The binder covers a patch of the target where an exposed β-strand runs alongside loops. The strand offers backbone groups and small side chains. The loops add proline, methionine and glutamine surfaces, with two arginines supplying positive charge. The target is acetyl-CoA synthetase from Streptomyces, an enzyme that makes acetyl-CoA from acetate; the chain used here may be only one of its domains. Structures and outcomes alike are computed: each effect is a structure prediction model's judgment of the interface, and no experiment has confirmed any of it.

Target sequence: MTASPPPRGTATAPATATPSPRCIAGAATVTHASGDASTQSLCVRSGTTVTVVLKPRAQGSWPQPRSSNPMLALVTSSATDGQGVTRVTVRAARMGAVTVTWGPASAPLFTLRLSVAAYSVQ
Starting binder sequence: NNYPDHIKQVKEIDKPDLRVYVFYDRIRDNYIVIIQFLKPLKDGKRIIYGAVEIPMTEKQLKEFLKKVQ

In silico complex, binder last:
């Protein structure tokens, strides 16, 4: 049995590229309640809108969220409805690691850790 | 945090109805202005109802800052 050599000159360069990590693109939703883990990680592509849905707290309202780097992830809306549900929209604008935090930095109530990935080339 | 080495935050303004971040891009010699629009509520909380990112020249930034301060 003679093995044929692989074809030459074929456009196979994409097969040698390291694939980017797969992350959510377009839109992502995170739902959080006070009894859940106080930190959550999420990987999204640049340009993704992340909606964070916070269930009502037993004591008080959720404080306003802050991004550790508005250039990378920008909170574009944050409001609480008549049922006490707080909805926050975050635009993941630029590649990098960034956090969105509710509460004092020394003892956050919730921290969303975003890994923002560049758009993957196919 | 993954700031590009050539971009740094140079100003932050926090007013009742808006929050402004100003970044300087040393390579392009321009500014990037991020504005969050805020609505104060009776309980002392503020909602965020929108945000924009606007590139500006130094002249545009100075004119903008006169209007917001």
């Amino acid at each position: 049995m003679t093995a044929s050599p692989p074809p030459r000159g074929t456009a196979t360069a994409p097969a040698t590229a390291t694939p980017s990590p797969r992350c959510i693109a377009g839109a992502a939703t995170v739902t959080h309640a006070s009894g859940d883990a106080s930190t959550q990680s999420l990987c999204v592509r640049s340009g993704t809108t992340v909606t964070v849905v916070l269930k009502p707290r037993a004591q008080g309202s959720w404080p306003q969220p802050r991004s550790s780097n508005p250039m990378l992830a920008l909170v574009t809306s944050s409001a609480t409805d008549g049922q006490g549900v707080t909805r926050v929209t975050v635009r993941a604008a630029r590649m990098g690691a960034v956090t969105v935090t509710w509460g004092p930095a020394s003892a956050p109530l919730f921290t969303l850790r975003l890994s923002v990935a560049a758009y993957s080339v196919q | 945090n993954n700031y590009p080495d050539h971009i740094k935050q140079v100003k932050e303004i926090d007013k009742p109805d808006l929050r402004v971040y100003v970044f300087y891009d040393r390579i392009r010699d321009n500014y990037i202005v991020i504005i969050q629009f805020l609505k104060p509520l009776k309980d002392g909380k503020r909602i965020i109802y929108g945000a924009v990112e606007i590139p500006m020249t130094e002249k545009q930034l100075k004119e903008f800052l006169k209007k917001v301060q």

In the starting model, binder strands lie across the patch. Binder Ile48 and Gly50 pair backbone to backbone with target Ser78 and Thr76. Binder Phe23, Ile32 and Ile34 gather around target Met71, with Tyr21 on Pro70 and Tyr3 on Asn69. Binder Glu12 and Glu53 form salt bridges with target Arg66 and Arg94. This is the first working design, and each candidate below is compared with the working design of its moment.

The first candidate carries arginine 46 to valine, glycine 50 to alanine and glutamine 60 to glutamate. For binding to the target, this set is predicted to be inconsequential, and the working design stays. Arg46 holds target Gln64 through its backbone; Val46 rests against the same residue instead. Ala50 keeps the backbone pairing with target Thr76, and residue 60 has no steady contact either way. One contact with Gln64 probably stands in for the other.

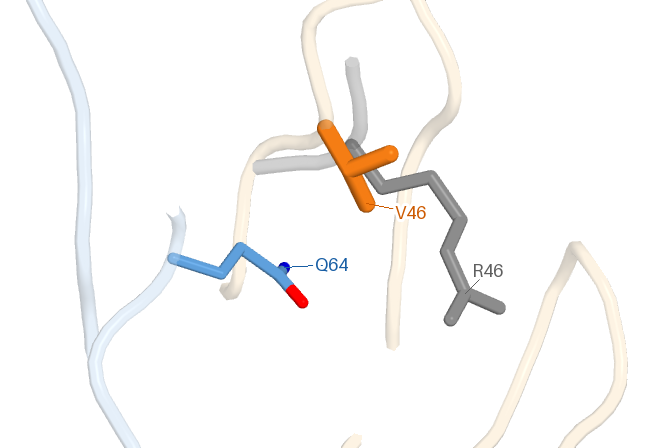
Arginine 46 to valine beside target Gln64, with the old side chain in gray, the new one in orange and the target residue in blue. Each close-up shows one of several predicted models, with close polar atoms joined by dashes; only those that persist from model to model count as bonds in the text.

The next candidate combines asparagine 2 to histidine, arginine 19 to asparagine and isoleucine 34 to tryptophan. The predicted binding outcome, with the working design as the point of comparison, is a large loss, and the set is dropped. Arg19 hydrogen-bonds to target Gln64, though it also sits near the like-charged Arg66. Ile34 fits against target Pro70, Met71 and Leu74, while Asn2 makes only light contact. The model finds no reliable placement for the new complex, so its contacts cannot be read. Tryptophan's bulk may be too much at position 34, but the three changes are not separated.

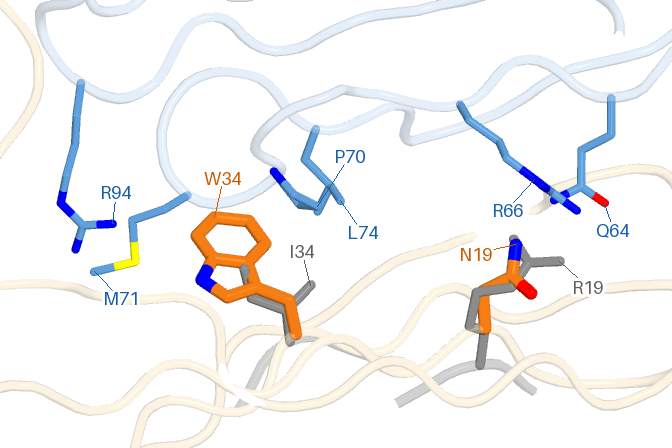
Isoleucine 34 to tryptophan and arginine 19 to asparagine, drawn with target Gln64, Arg66, Pro70, Met71, Leu74 and Arg94.

Another candidate has arginine 19 to threonine, arginine 46 to proline and valine 52 to isoleucine. Together these mutations probably impair binding, by the model's estimate, and the working design is unchanged. Thr19 loses the hydrogen bond to target Gln64. Pro46 gives up the backbone bond to that residue and lies against it instead; position 52 has no steady contact before or after. Proline has no backbone NH to offer, which may make it a poor strand residue here.

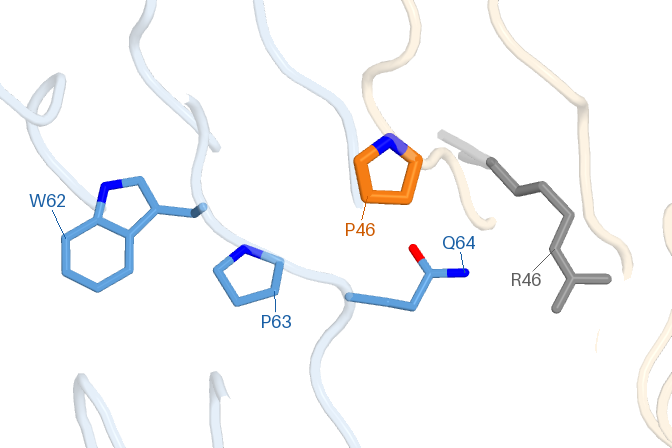
Arginine 46 to proline near target Trp62, Pro63 and Gln64.

Next come glutamine 36 to serine, isoleucine 47 to methionine and alanine 51 to glutamine. Upon these mutations, the complex with the target is predicted to form far less readily, and they are not kept. Gln36 lies on target Leu74, and its side chain hydrogen-bonds to the backbone of Val75. Ile47 rests on Ala79, and Ala51 sits close to Leu74 and Thr76. No dependable arrangement emerges for the new version. Serine is probably too short to replace glutamine's reach, although the other two mutations could equally be at fault.

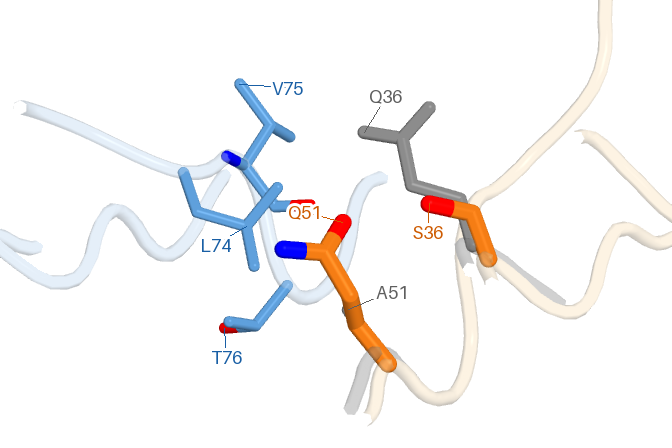
Alanine 51 to glutamine and glutamine 36 to serine, laid onto the earlier design's pose, with target Leu74, Val75 and Thr76.

This candidate brings tyrosine 3 to lysine, glutamate 12 to methionine and phenylalanine 23 to tryptophan. For binding to the target, the combination is predicted to be strongly harmful, so the working design remains. Tyr3 covers target Asn69, Glu12 pairs with Arg66, and Phe23 lies on Met71. The model cannot settle how the altered binder docks. Methionine has no charge with which to answer Arg66, a likely but unisolated part of the loss.

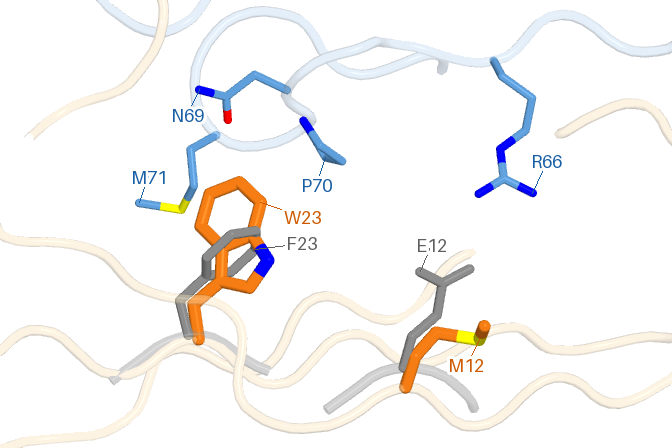
Phenylalanine 23 to tryptophan and glutamate 12 to methionine, laid onto the earlier design's pose, near target Arg66, Asn69, Pro70 and Met71.

Three conservative mutations follow: glutamate 12 to aspartate, isoleucine 47 to valine and glutamate 53 to aspartate. The computed binding outcome, against the working design, is a large loss, and none is carried forward. The two glutamates bridge target Arg66 and Arg94, while Ile47 touches Ala79. The new interface is too uncertain to show what replaces these contacts. Aspartate keeps the charge but is shorter, so reduced reach is a plausible cause.

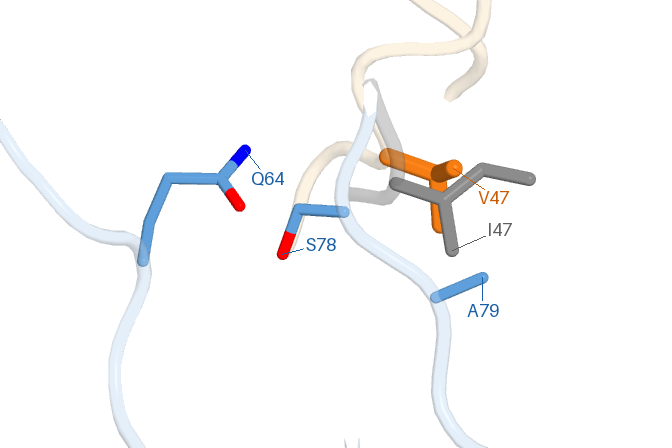
Isoleucine 47 to valine beside target Gln64, Ser78 and Ala79.

Asparagine 1 to serine, phenylalanine 23 to tryptophan and isoleucine 47 to asparagine form the next set. Together they probably impair binding, in the model's view, and the working design holds. Yet contacts grow: Trp23 reaches target Asn69 and Pro70 as well as Met71, Asn47 stays against Ala79, and Ile48 now also meets Thr76. Ser1 adds only a faint touch on Ala97. The contacts do not explain the loss.

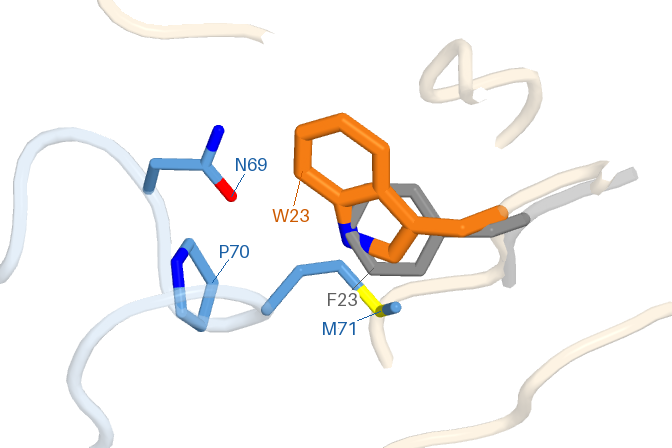
Phenylalanine 23 to tryptophan against target Asn69, Pro70 and Met71.

The following candidate has glutamate 12 to tryptophan, leucine 38 to isoleucine and isoleucine 48 to arginine. Upon these mutations, the complex is predicted to form far less readily, and they are set aside. Glu12 holds target Arg66, and Leu38 only grazes Gln64. Ile48 pairs with the backbone of Ser78 while its side chain covers Gln64, Val75, Ser77 and Ser78. No trustworthy docking is found for the variant. A charged arginine probably suits this contact less well than isoleucine.

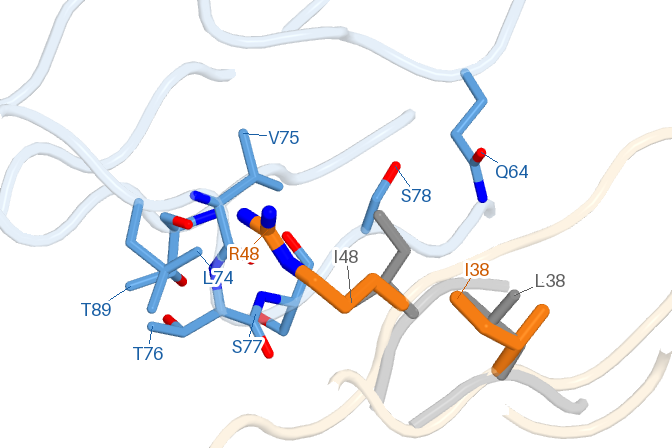
Isoleucine 48 to arginine and leucine 38 to isoleucine, laid onto the earlier design's pose, with target Gln64, Leu74, Val75, Thr76, Ser77, Ser78 and Thr89.

Tyrosine 3 to lysine now appears with isoleucine 34 to valine and isoleucine 48 to serine. For binding to the target, this set is predicted to be strongly harmful, and the working design is retained. The original residues cover target Asn69, the Pro70–Met71–Leu74 surface and the strand around Ser78, respectively. Where the altered binder would sit remains unclear. Serine offers far less nonpolar surface than isoleucine, which may contribute.

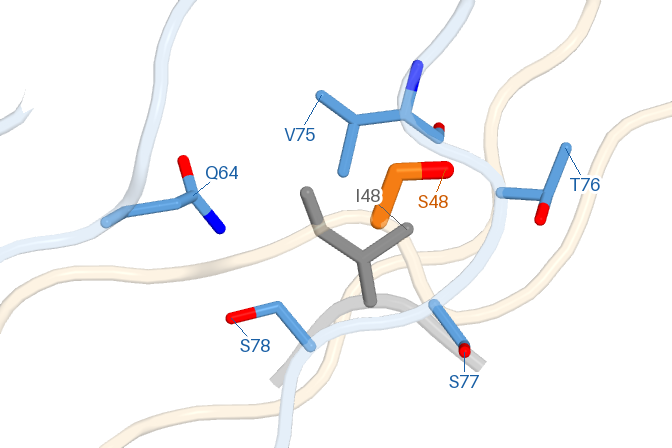
Isoleucine 48 to serine, laid onto the earlier design's pose, near target Gln64, Val75, Thr76, Ser77 and Ser78.

The next candidate joins tyrosine 21 to aspartate, phenylalanine 23 to leucine and arginine 46 to histidine. The predicted binding outcome, relative to the working design, is a large loss, and the set is rejected. Tyr21 lies on target Pro70, Phe23 on Met71, and the backbone of Arg46 bonds to Gln64. The model gives no firm replacement for these contacts. Aspartate lacks the aromatic face that tyrosine lays on proline, a reasonable suspect among three.

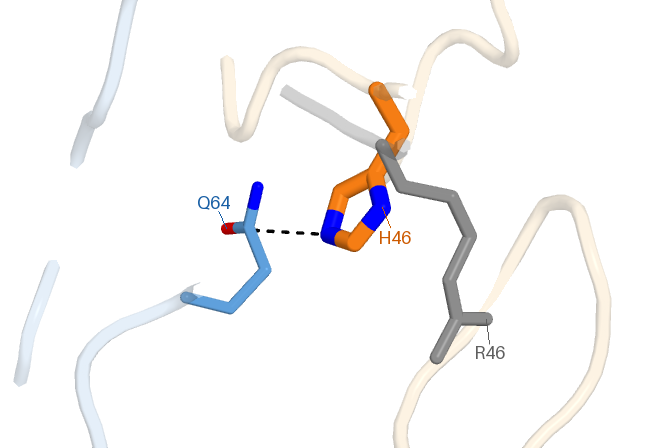
Arginine 46 to histidine beside target Gln64.

Here proline 4 changes to glutamate, isoleucine 7 to valine and leucine 38 to methionine. Together these mutations probably improve binding, according to the model, and all three enter the working design. Glu4 lies against target Leu72, where Pro4 has no steady contact. Val7 stays on Met71 despite its smaller size, and Met38 turns a light touch on Gln64 into a firmer one. The added contacts fit the gain, but its source among the three is unknown.

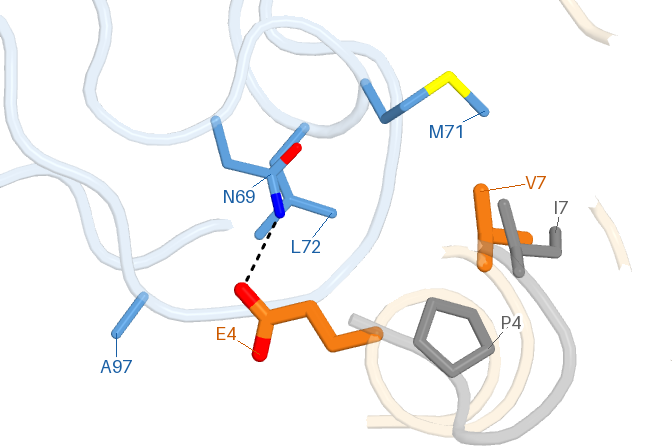
Proline 4 to glutamate and isoleucine 7 to valine near target Asn69, Met71, Leu72 and Ala97.

Onto this new working design go tyrosine 3 to histidine, isoleucine 34 to valine and glutamate 53 to aspartate. Upon these mutations, the complex is predicted to form far less readily, and they are discarded. Tyr3 now rests on target Met71 and Arg94, but His3 has no steady contact. The binder docks differently: Val34 lies on Pro104, while Asp53 bridges Arg66 and its side chain bonds to the backbone of Ala105. The original Arg94 pairing is gone, which may help to unseat the binder.

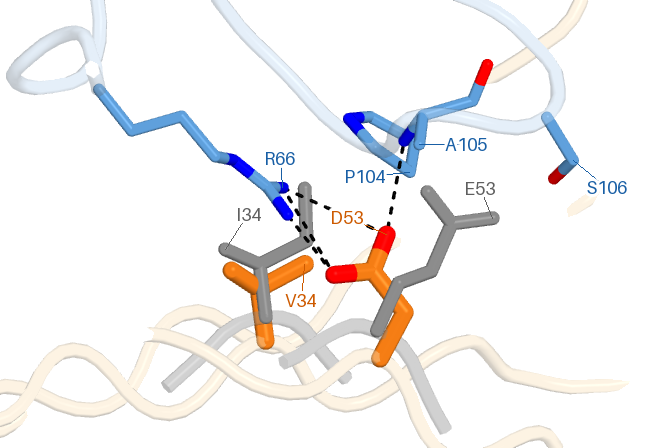
Isoleucine 34 to valine and glutamate 53 to aspartate, with the old binder laid onto the new pose, near target Arg66, Pro104, Ala105 and Ser106.

Another set has isoleucine 47 to histidine, isoleucine 48 to histidine and glutamate 53 to aspartate. For binding to the target, it is predicted to be strongly harmful, and the working design stands. The docking shifts again. His47 loses target Ala79, and His48 keeps Gln64 but not Ser77 or the backbone pairing with Ser78. Asp53 again meets Arg66 and the backbone of Ala105 rather than Arg94. Polar histidine probably serves the strand less well than isoleucine at position 48.

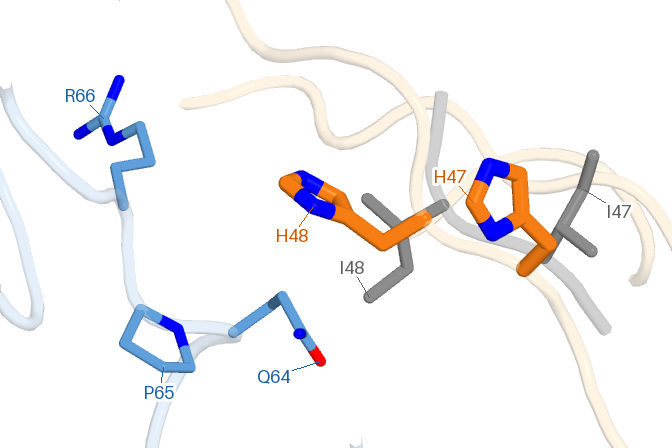
Isoleucine 48 to histidine and isoleucine 47 to histidine, with the old binder laid onto the new pose, near target Gln64, Pro65 and Arg66.

Arginine 28 to lysine, asparagine 30 to tyrosine and lysine 45 to asparagine make up the next candidate. The computed binding outcome, against the working design, is a gain, and the set is adopted. Residues 28 and 30 have no steady target contact before or after. Lys45 rests on target Ser61; Asn45 instead lies on Pro63, and its side chain hydrogen-bonds to the backbone of Trp62 and Gln64. Asparagine's polar amide suits such exposed backbone, a likely but unisolated source of the gain.

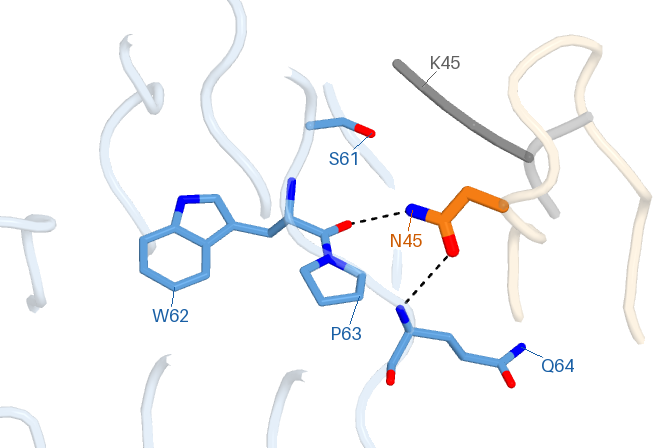
Lysine 45 to asparagine near target Ser61, Trp62, Pro63 and Gln64.

The updated working design next receives glutamate 4 to aspartate, alanine 51 to leucine and glutamate 53 to alanine. Together these mutations probably impair binding badly, the model suggests, so they are not kept. Glu4 hydrogen-bonds to target Asn69 and lies on Leu72, Ala51 fits against Leu74 and Thr76, and Glu53 bridges Arg94. The new contacts cannot be trusted. Alanine cannot form the salt bridge, which plausibly accounts for some of the loss.

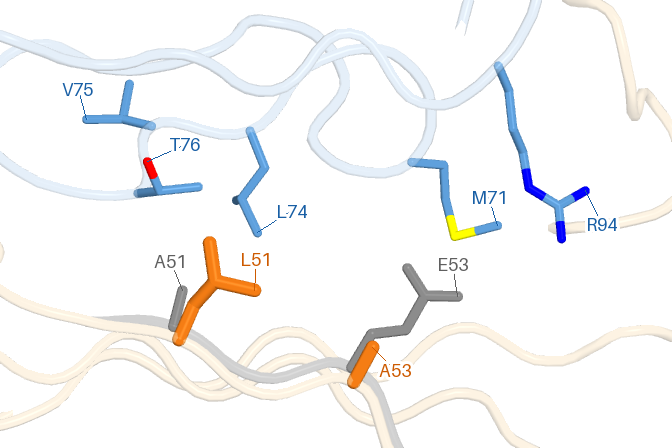
Alanine 51 to leucine and glutamate 53 to alanine, with target Met71, Leu74, Val75, Thr76 and Arg94.

Now asparagine 1 becomes methionine, glutamate 4 arginine and glutamate 53 tryptophan. Upon these mutations, the complex is predicted to form less readily, and the working design is unchanged. Arg4 loses both target Asn69 and Leu72. Trp53 covers Met71 and Arg94 but has no charge for a salt bridge, and residue 1 makes only faint contact either way. Tyr3 gains Leu72. The added surface apparently does not repay the lost polar contacts.

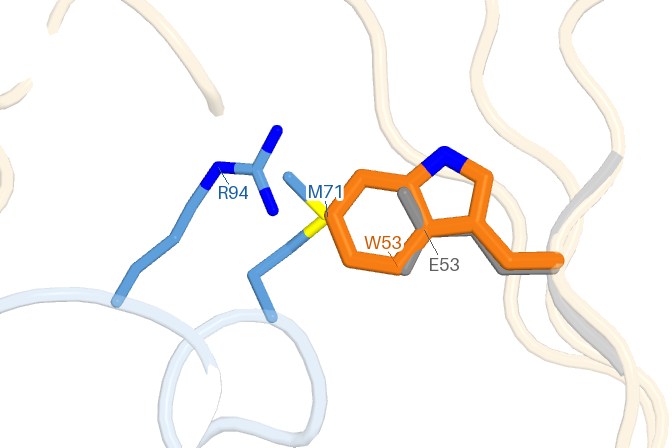
Glutamate 53 to tryptophan against target Met71 and Arg94.

Isoleucine 34 to valine, methionine 38 to histidine and isoleucine 48 to leucine are tried together. For binding to the target, they are predicted to be inconsequential, and the working design is kept. Val34 retains target Leu74 but gives up Pro70 and Met71, and His38 only skims Gln64. Leu48 keeps the Ser78 pairing and spreads over Val75, Thr76, Ser77 and Ser78. Arg19 loses its hydrogen bond to Gln64 as the backbone of Arg46 gains one. These exchanges may roughly cancel.

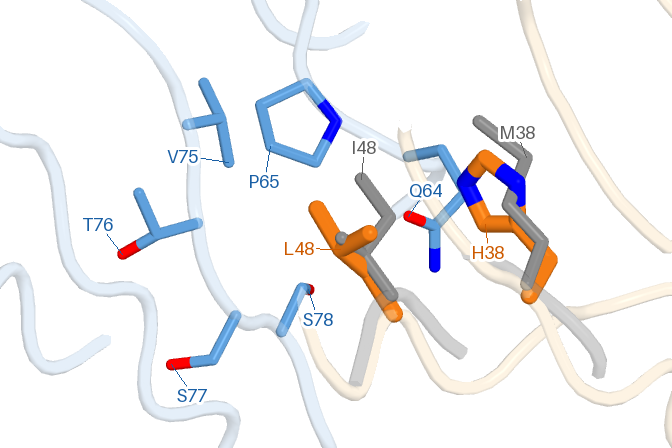
Isoleucine 48 to leucine and methionine 38 to histidine, near target Gln64, Pro65, Val75, Thr76, Ser77 and Ser78.

A further candidate has asparagine 1 to tyrosine, tyrosine 3 to methionine and isoleucine 48 to aspartate. The predicted binding outcome, with the working design as reference, is a loss, and the set is dropped. Met3 stays on target Met71 and Arg94 but loses the hydrogen bond to Arg94. Asp48 bonds to Gln64 and keeps the Ser78 pairing, yet Glu4 leaves Leu72 and Met38 leaves Gln64. Tyr1 adds nothing steady. A charged side chain probably suits position 48 poorly, even with its new polar contacts.

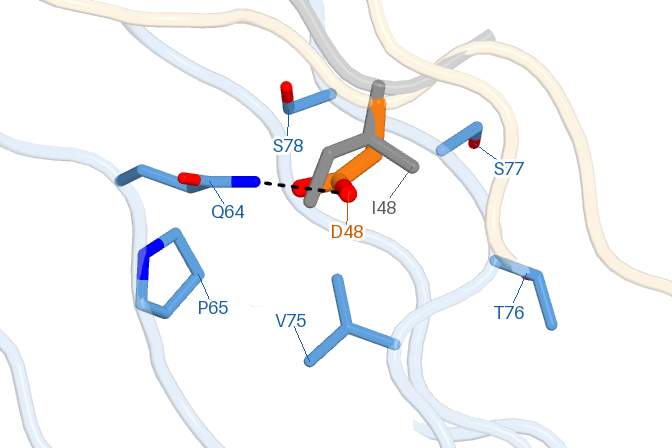
Isoleucine 48 to aspartate near target Gln64, Pro65, Val75, Thr76, Ser77 and Ser78.

The best design overall is the one that joins the mutations at positions 4, 7 and 38 with those at 28, 30 and 45. It is predicted to bind better than the start, and its modelled interface is confident.

Final binder sequence: NNYEDHVKQVKEIDKPDLRVYVFYDRIKDYYIVIIQFMKPLKDGNRIIYGAVEIPMTEKQLKEFLKKVQ

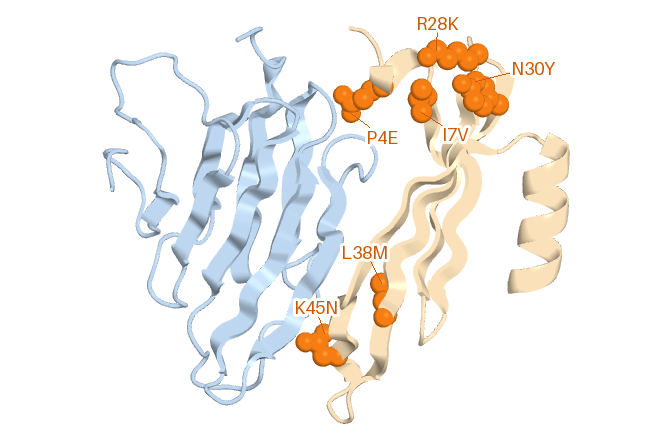
The whole final complex, with the target in pale blue, the binder in pale orange and the side chains that differ from the start as orange spheres.

For this target, the predictions favor a nonpolar binder face over Pro70, Met71 and Leu74, built from Tyr21, Phe23, Ile32 and Ile34. Valine at 34 is tolerated in one set, whereas tryptophan there appears in a large loss. Tryptophan at 23 gains contacts in one model without a better outcome. Along the target strand, position 48 favors isoleucine or leucine; every set with a polar or charged residue there loses. Ala51 is best left small, since both larger replacements fall in strongly losing sets, and Gln36 is worth keeping for the backbone of Val75.

Glutamates at 12 and 53 are favored opposite Arg66 and Arg94. Every set that replaces either one loses, even with aspartate, though other mutations always accompany the change. Around the loops, the gains come with Glu4 near Asn69 and Leu72, Met38 on Gln64, and Asn45 at the backbone of Trp62 and Gln64. Tyr3 also seems worth keeping beside Met71 and Arg94. Position 46 tolerates valine, but proline there belongs to a losing set. The main things to avoid are charge or polarity at 48, loss of the acidic partners, and the assumption that more contact always means a better predicted interface.